# Reading the interface between a minibinder and an SKP1-like protein

One lysine stood out on the target, an SKP1-like protein from rosids. In the starting complex with an 80-residue minibinder, it paired with two acidic side chains while also resting against an isoleucine, combining charge and packing in one residue.

Target sequence: MSSPRKITLKSSDGETFEVDEAVAVESQTIKHMIEGEGDGADIAIPLPDVTSKILAKVIEYCKKHVESRSSEDRANNEELKSWDADFIKVDRATLYDLILAAKSLNIKSLLDLTCHTAMDMIRGENPEATGKILGIGMFLR

Starting binder sequence: SKYDEIKREFDESAAEARRLLASGEKTMDEVLEADEDLMIYFIGVLFFGALRNNKKIYKEFAENREEFAALFAELEALAQ

Backbone model:
Amino acid sequence: MSSPRKITLKSSDGETFEVDEAVAVESQTIKHMIEGEGDGADIAIPLPDVTSKILAKVIEYCKKHVESRSSEDRANNEELKSWDADFIKVDRATLYDLILAAKSLNIKSLLDLTCHTAMDMIRGENPEATGKILGIGMFLR
Amino acid sequence: SKYDEIKREFDESAAEARRLLASGEKTMDEVLEADEDLMIYFIGVLFFGALRNNKKIYKEFAENREEFAALFAELEALAQ
């Protein structure tokens, strides 16, 4: 009988996080780092582009999605969609940091969620005024 | 410079996007989903006014914001 393997991640500001391997490999970047390390998994995997604040949120997202993967049940799918919507209720600086973290860590579902949220904000701020926000962009629609 | 390198990659992505949209092969959403770097650059410049991770590089992008806005609108127009 074996315990779930734990992976230690180290943020850019030096904080460490221990997560189940299943959670860590939601990131293709971390998955490849684990595979590249081979048997030397005692060492914390450094994530020099992700602060502890943002890494904590990324881990929260990955844990929820691993937990929810058990079924394509319609009720479970709607619960996950509602959870995602609440998860991205963050300030604009945090949203942008999550976009960059999802890209750096190669977490496709998180990148899709965060980028589509940002694009909706760009397109939804008033289509006629999108150009004023973008400078000269009124002529562009 | 690092700006020039990023701008060159952006221009290559923009050229491919223009081709795919002009031919009707892909929609704008399909282009942005397939080219995450292009989407992220547009979000950073157009939504945030300056990208936060490297202020010098992103200041140069922000100073050229009108060019990026014109390109975004051109791509959306091609997609119609």
């Amino acid at each position: 009988m074996s315990s779930p393997r734990k992976i230690t991640l180290k943020s850019s500001d030096g904080e460490t996080f221990e997560v189940d391997e299943a959670v860590a490999v939601e990131s293709q970047t971390i998955k490849h780092m684990i595979e590249g390390e081979g048997d030397g998994a005692d060492i914390a995997i450094p994530l020099p582009d992700v602060t502890s604040k943002i890494l904590a949120k990324v881990i929260e997202y990955c844990k929820k999605h691993v937990e929810s993967r058990s079924s394509e049940d319609r009720a479970n799918n709607e619960e996950l969609k509602s959870w995602d919507a609440d998860f991205i209720k963050v300030d604009r600086a945090t949203l942008y940091d999550l976009i960059l973290a999802a890209k750096s860590l190669n977490i496709k579902s998180l990148l899709d969620l965060t980028c589509h949220t940002a694009m909706d904000m760009i397109r939804g701020e008033n289509p006629e005024a999108t150009g004023k926000i973008l400078g000269i962009g009124m002529f562009l629609r | 410079s690092k700006y020039d390198e990023i701008k060159r990659e952006f221009d290559e992505s923009a050229a491919e996007a223009r081709r795919l949209l002009a031919s009707g092969e892909k929609t704008m959403d399909e282009v942005l989903e397939a080219d995450e770097d292009l989407m992220i650059y547009f979000i950073g410049v157009l939504f945030f006014g300056a990208l936060r991770n490297n202020k010098k590089i992103y200041k140069e992008f922000a100073e050229n914001r009108e060019e990026f806005a014109a390109l975004f609108a051109e791509l959306e127009a091609l997609a119609q």

Every structure and outcome described here was computed rather than measured.

That lysine, target K103, formed salt bridges with E36 and D37 on binder helix 3. Further along this helix, M39, I40, I43 and F47 covered a largely nonpolar target surface that included I99, C115, A118, M119 and I122. Binder helices 2 and 4 added flanking contacts. Each variant was built from the best design at the time, called the template, and compared with it.

## 1. I43→V

Predicted binding to the target under I43→V was preserved. On binder helix 3, isoleucine had touched target I99, C115, A118 and M119, whereas the shorter valine kept only A118 in a shifted pose. The contacts did not explain why that loss was tolerated. The template kept I43.

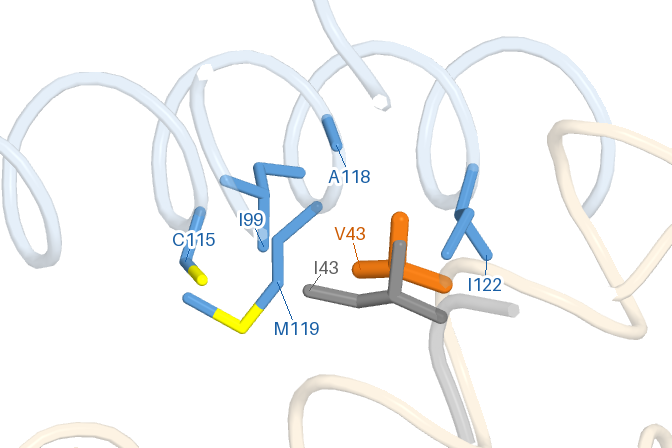
I43→V, with the old side chain gray, the new one orange, and target I99, C115, A118, M119 and I122 blue. In every panel, a dashed line is a polar contact in that particular model; only those that persist from model to model count as bonds in the text.

## 2. E33→N + R65→V

With E33→N + R65→V, the binder was predicted to bind less tightly. E33 on helix 2 had grazed target K108 and H116, while R65 on helix 4 had leaned on target L134. The variant could not be placed reliably, so neither shortened, uncharged side chain could be singled out. Both substitutions were dropped.

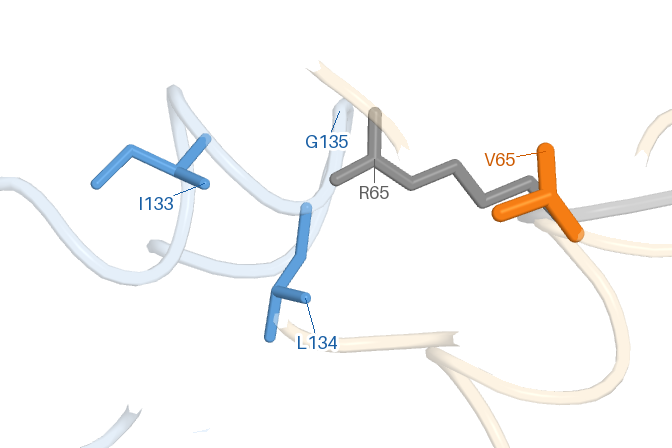
R65→V near target I133, L134 and G135, with the variant laid onto the earlier pose.

## 3. M39→L + G44→L

The computed effect of M39→L + G44→L on binding, judged against the template, was a reduction. On helix 3, M39 had contacted target C115, and G44 had just reached target Y96. A leucine in place of glycine may have crowded the interface, but no dependable pose emerged to check this. The template stood.

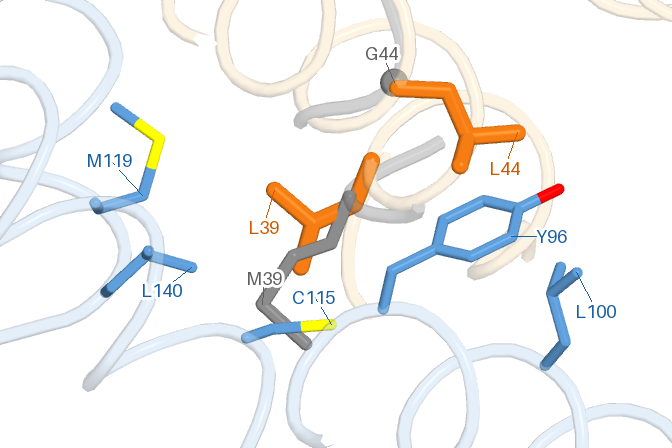
G44→L and M39→L among target Y96, L100, C115 and M119.

## 4. L51→F

Modelled binding under L51→F stayed about the same. Leucine in this binder loop had only brushed target Y96, and phenylalanine found no lasting partner as the pose moved. The larger ring apparently had little to offer here and was not retained.

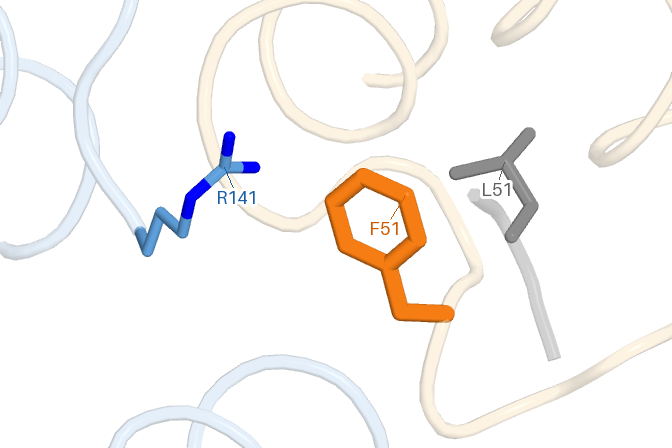
L51→F near target R141, with the old binder laid onto the new pose.

## 5. Y41→L + F68→I

With Y41→L + F68→I, the binder was predicted to bind more tightly. Neither aromatic residue had consistently touched the target. Afterwards, L41 on helix 3 skimmed target Y96, while I68 on helix 4 still lacked a steady partner.

The pose shifted: binder I40 gained a backbone hydrogen bond to target Y96, binder F47 met that same tyrosine, and binder F42 met target M119, although binder E76 lost its salt bridge to target R123. The benefit was therefore probably indirect, and the pair entered the template together.

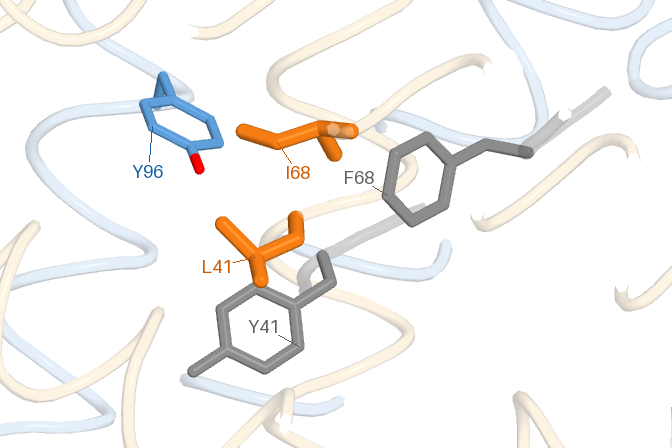
Y41→L and F68→I shown with target Y96.

## 6. E36→Q + F47→Y

The predicted effect of E36→Q + F47→Y was a large reduction in binding. On helix 3, E36 had formed salt bridges with target K103 and K108, and F47 had nestled among target R92, L95, Y96, A118 and I122. The variant had no trustworthy pose and was discarded. Removing the charge, pushing a hydroxyl into mostly nonpolar surroundings, or both could have been responsible.

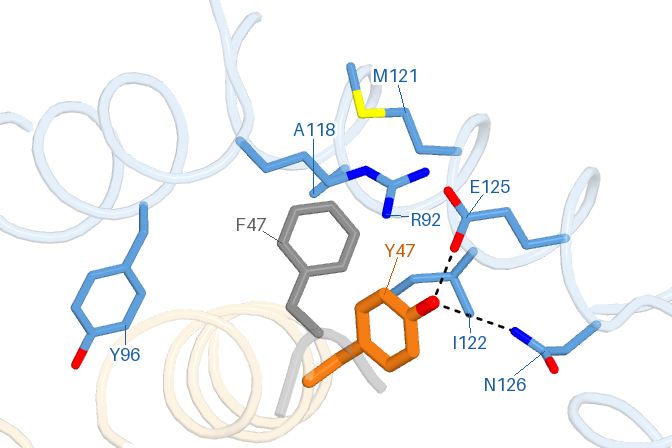
F47→Y among target R92, Y96, A118, M121 and I122.

## 7. A69→I + F72→Y

Computed binding under A69→I + F72→Y was essentially unchanged. On binder helix 4, position 69 remained in glancing contact with target I136, while Y72 kept the phenylalanine's contact with I136 and added target L134. Losses elsewhere, including binder F42 against target M119, may have offset that gain. Neither substitution was kept.

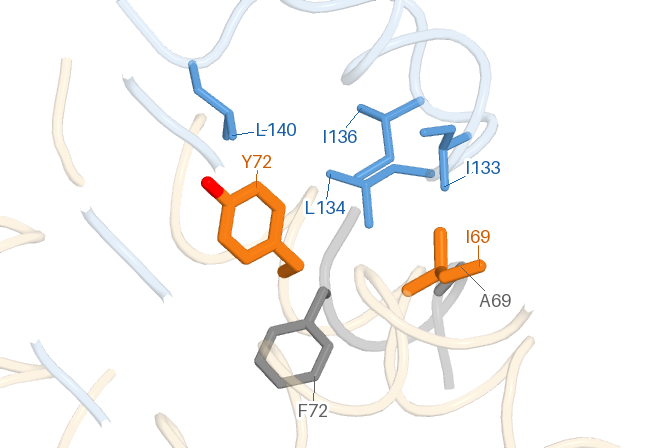
F72→Y and A69→I beside target I133, L134, I136 and L140.

## 8. L46→Y

With L46→Y, the modelled binder appeared to hold the target more tightly. Leucine on helix 3 had touched target I122, and tyrosine extended this to N126 and G135. Its long ring and polar tip plausibly suited the boundary between a nonpolar patch and a more polar loop. Binder V45, F48 and F61 also gained contact with target F139. Y46 joined the template.

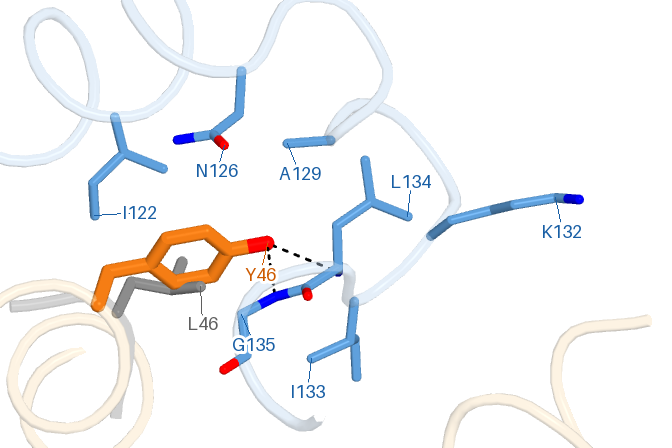
L46→Y beside target I122, N126 and G135.

## 9. N53→Q + R65→N

The effect of N53→Q + R65→N on predicted binding was a reduction. Binder loop residue N53 had lightly touched target A93, and binder R65 had rested on target F139. Neither replacement held a steady contact. Both variants that shortened R65 fared worse, suggesting that its reach mattered, though each carried a second substitution. The template was unchanged.

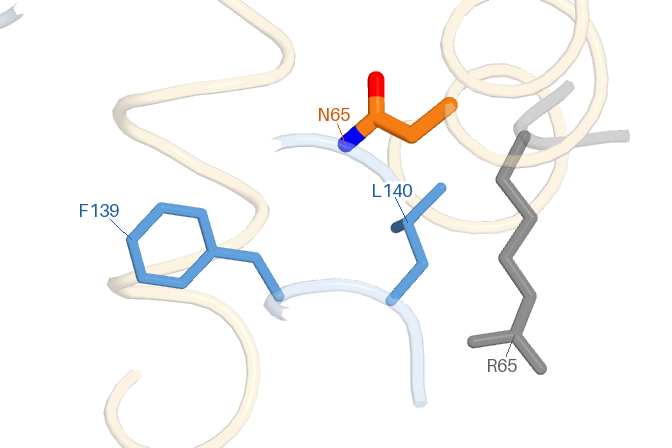
R65→N near target F139 and L140.

## 10. F61→Y

Predicted binding under F61→Y was impaired. Phenylalanine on helix 4 had contacted both target Y96 and F139, but tyrosine held neither, and binder R65 and I68 also lost F139. The added hydroxyl may have been hard to accommodate in this aromatic cluster. F61 stayed.

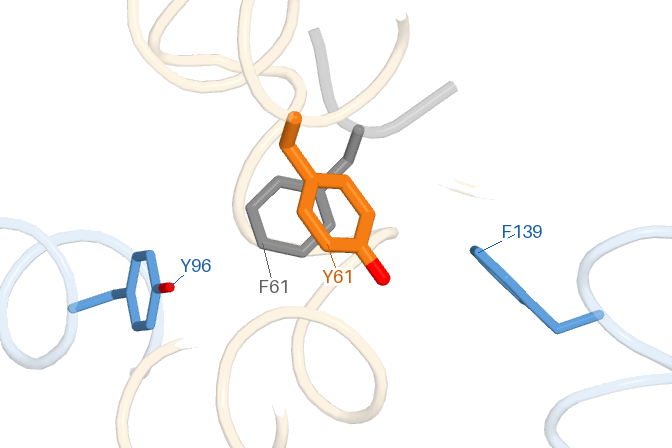
F61→Y with target Y96 and F139.

## 11. V45→A + A62→E

With V45→A + A62→E, the binder was expected to bind more tightly. On helix 3, valine had touched target I136 and F139, whereas alanine met M138. Position 62 on helix 4 had no regular target partner before or after. The smaller residue at 45 may have let the target loop settle differently, but several contacts were lost and the cause of the gain remained unclear. Both substitutions were carried forward.

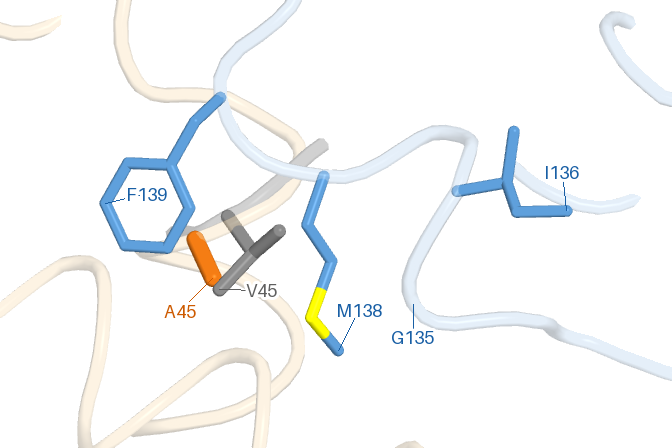
V45→A beside target G135, I136, M138 and F139.

## 12. F72→Y

The computed effect of F72→Y on binding was a large reduction. Phenylalanine had now been resting on target M138. Tyrosine lay against I136 and G137 instead, and binder F42 lost target M119 and I122. This substitution had been tolerated alongside A69→I in an earlier template, so its cost probably depended on its surroundings. F72 was retained.

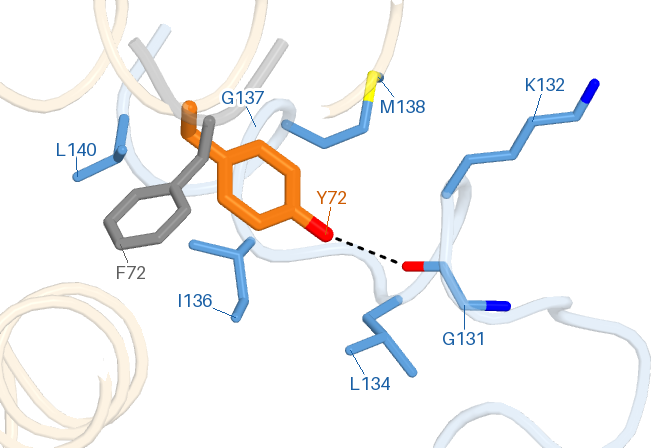
F72→Y near target L134, I136, G137 and M138.

## 13. E36→W

Modelled binding under E36→W was weakened. Tryptophan on helix 3 spread across target L111, D112, C115 and H116 and removed a negative charge close to D112, but it gave up the salt bridges to target K103 and K108. Those charge pairs seemed to be worth more than the added packing. The template kept E36.

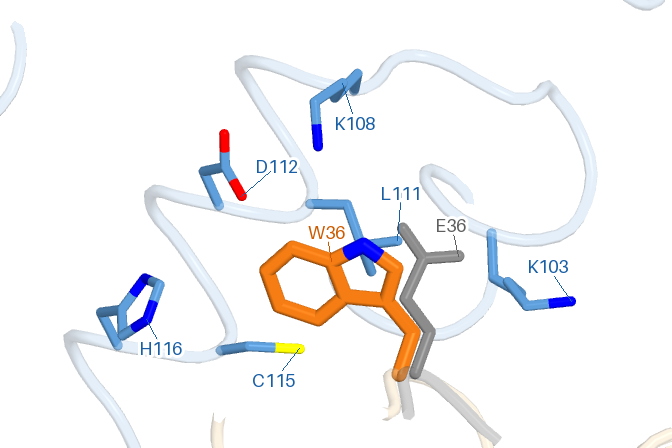
E36→W among target K103, K108, L111, D112, C115 and H116.

## 14. I40→Y + F47→V

With I40→Y + F47→V, the binder was predicted to bind far less tightly. On helix 3, I40 had fitted against target Y96, I99 and K103, and F47 had occupied the patch around target A118 and I122. Crowding at one position and a cavity at the other were both plausible, but the variant could not be positioned with confidence. It was set aside.

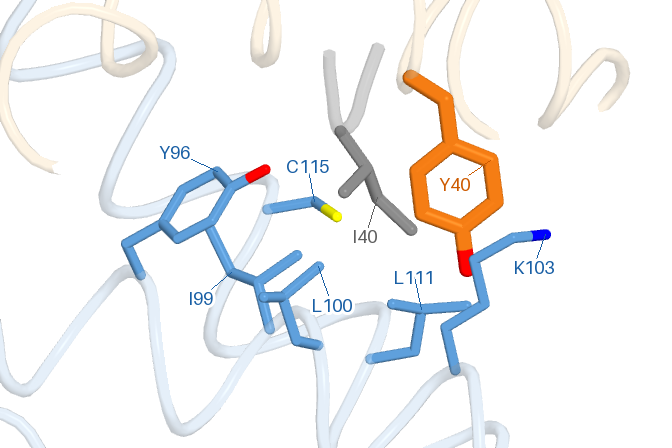
I40→Y among target Y96, I99, L100 and K103.

## 15. A50→N

The predicted effect of A50→N on binding was an improvement. Alanine at the end of helix 3 had already touched target R92. Asparagine kept that contact and added a hydrogen bond to it, a likely source of the gain because an amide oxygen pairs well with arginine. Binder I68 also met target L140. N50 entered the template.

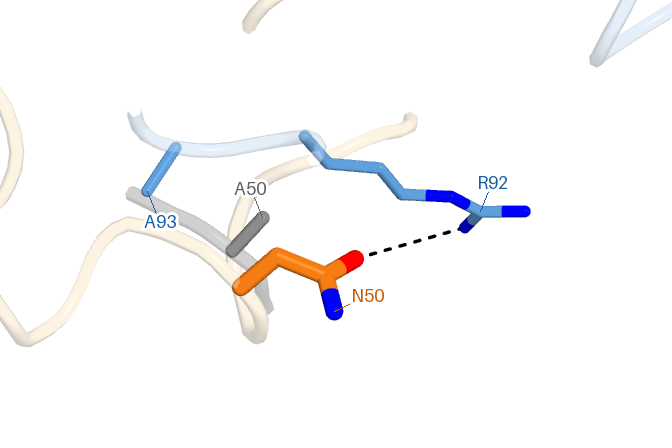
A50→N beside target R92 and A93.

## 16. F72→Y

Computed binding under F72→Y was severely impaired in this template. Phenylalanine had lain against target F139, while tyrosine touched L134 and I136 and hydrogen-bonded to the L134 backbone. The pose moved, binder E33 lost its salt bridge to target R123, and binder F42 again lost target M119 and I122. The new hydrogen bond apparently could not repay that disruption, and the template stood.

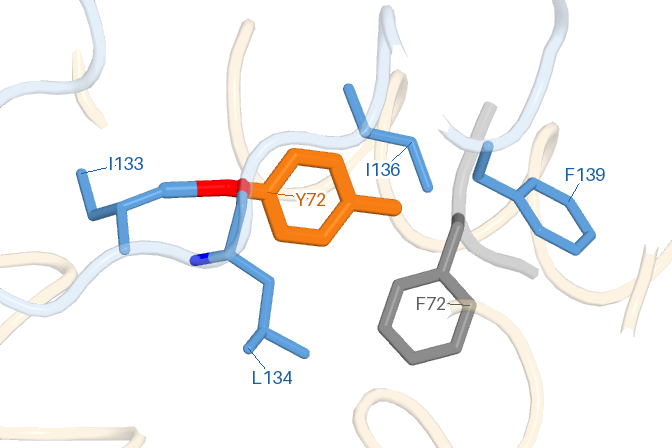
F72→Y with target I133, L134, I136 and F139.

## 17. T27→N + F48→Y

With T27→N + F48→Y, the modelled binder appeared to bind much less tightly. Binder loop position 27, previously without a steady partner, reached target G131. On helix 3, position 48 kept target L140 but lost R141, and the backbone hydrogen bond between binder A45 and target L140 disappeared. A looser hold on the target's tail may have mattered, though neither substitution was tested alone. Both were dropped.

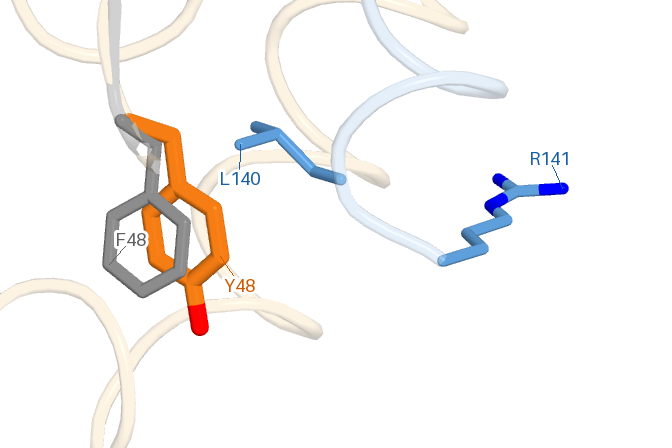
F48→Y beside target L140 and R141.

## 18. N54→Q + F72→Y

The effect of N54→Q + F72→Y on computed binding was a steep reduction. Lengthening binder loop residue 54 came with the loss of its hydrogen bond to target D97. Position 72 again traded target F139 for I136 and a hydrogen bond to the L134 backbone, while binder E33 lost target H116 and R123. F72→Y alone had already been very costly in this template, leaving the role of N54→Q uncertain. Neither was adopted.

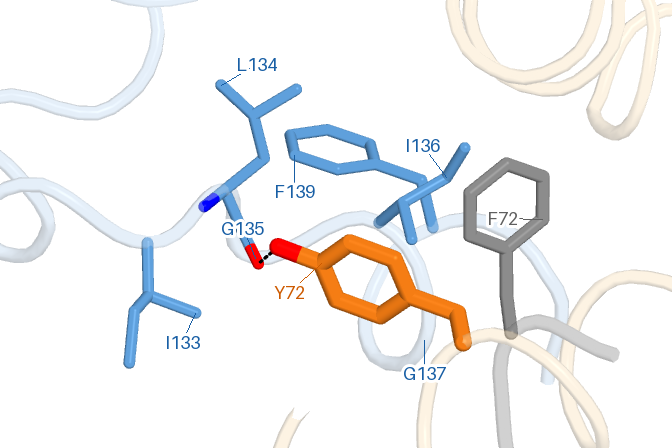
F72→Y near target L134, G135, I136 and F139.

## What the predictions favor at this target

The best design was variant 15, which carried Y41→L + V45→A + L46→Y + A50→N + A62→E + F68→I. Its predicted binding was far better than that of the starting binder, and its interface was modelled with confidence.

Final binder sequence: SKYDEIKREFDESAAEARRLLASGEKTMDEVLEADEDLMILFIGAYFFGNLRNNKKIYKEFEENREEIAALFAELEALAQ

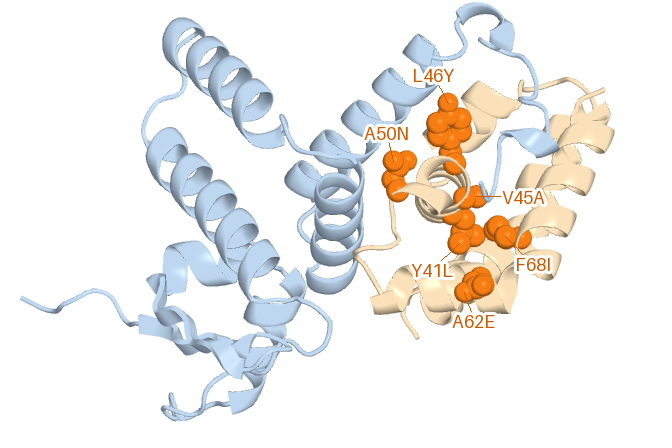
The final complex, with the target pale blue, the binder pale orange and side chains that differ from the start as orange spheres.

The predictions favor a nonpolar face on binder helix 3, where M39, I40, F42, I43 and F47 cover target Y96, I99, C115, A118, M119 and I122. Around it, they favor matched polar groups: an acid at binder position 36 for target K103 and K108, a tyrosine at 46 that reaches target E125 and N126, and an asparagine at 50 for target R92.

On binder helix 4, they favor phenylalanine at 61 and 72, facing target Y96 and F139 respectively. Binder A45, F48 and R65 hold the target's tail in the final model, although their individual contributions were not isolated. Likewise, L41 with I68, and A45 with E62, are supported only as pairs.

The predictions argue against trading the charge at binder position 36 for bulk, and against treating tyrosine as a harmless replacement for phenylalanine. That exchange hurt at 61, was at best neutral at 72, and featured in much poorer double variants at 47 and 48. New polar groups fared best where they added to an existing contact and left the nonpolar core of the interface in place.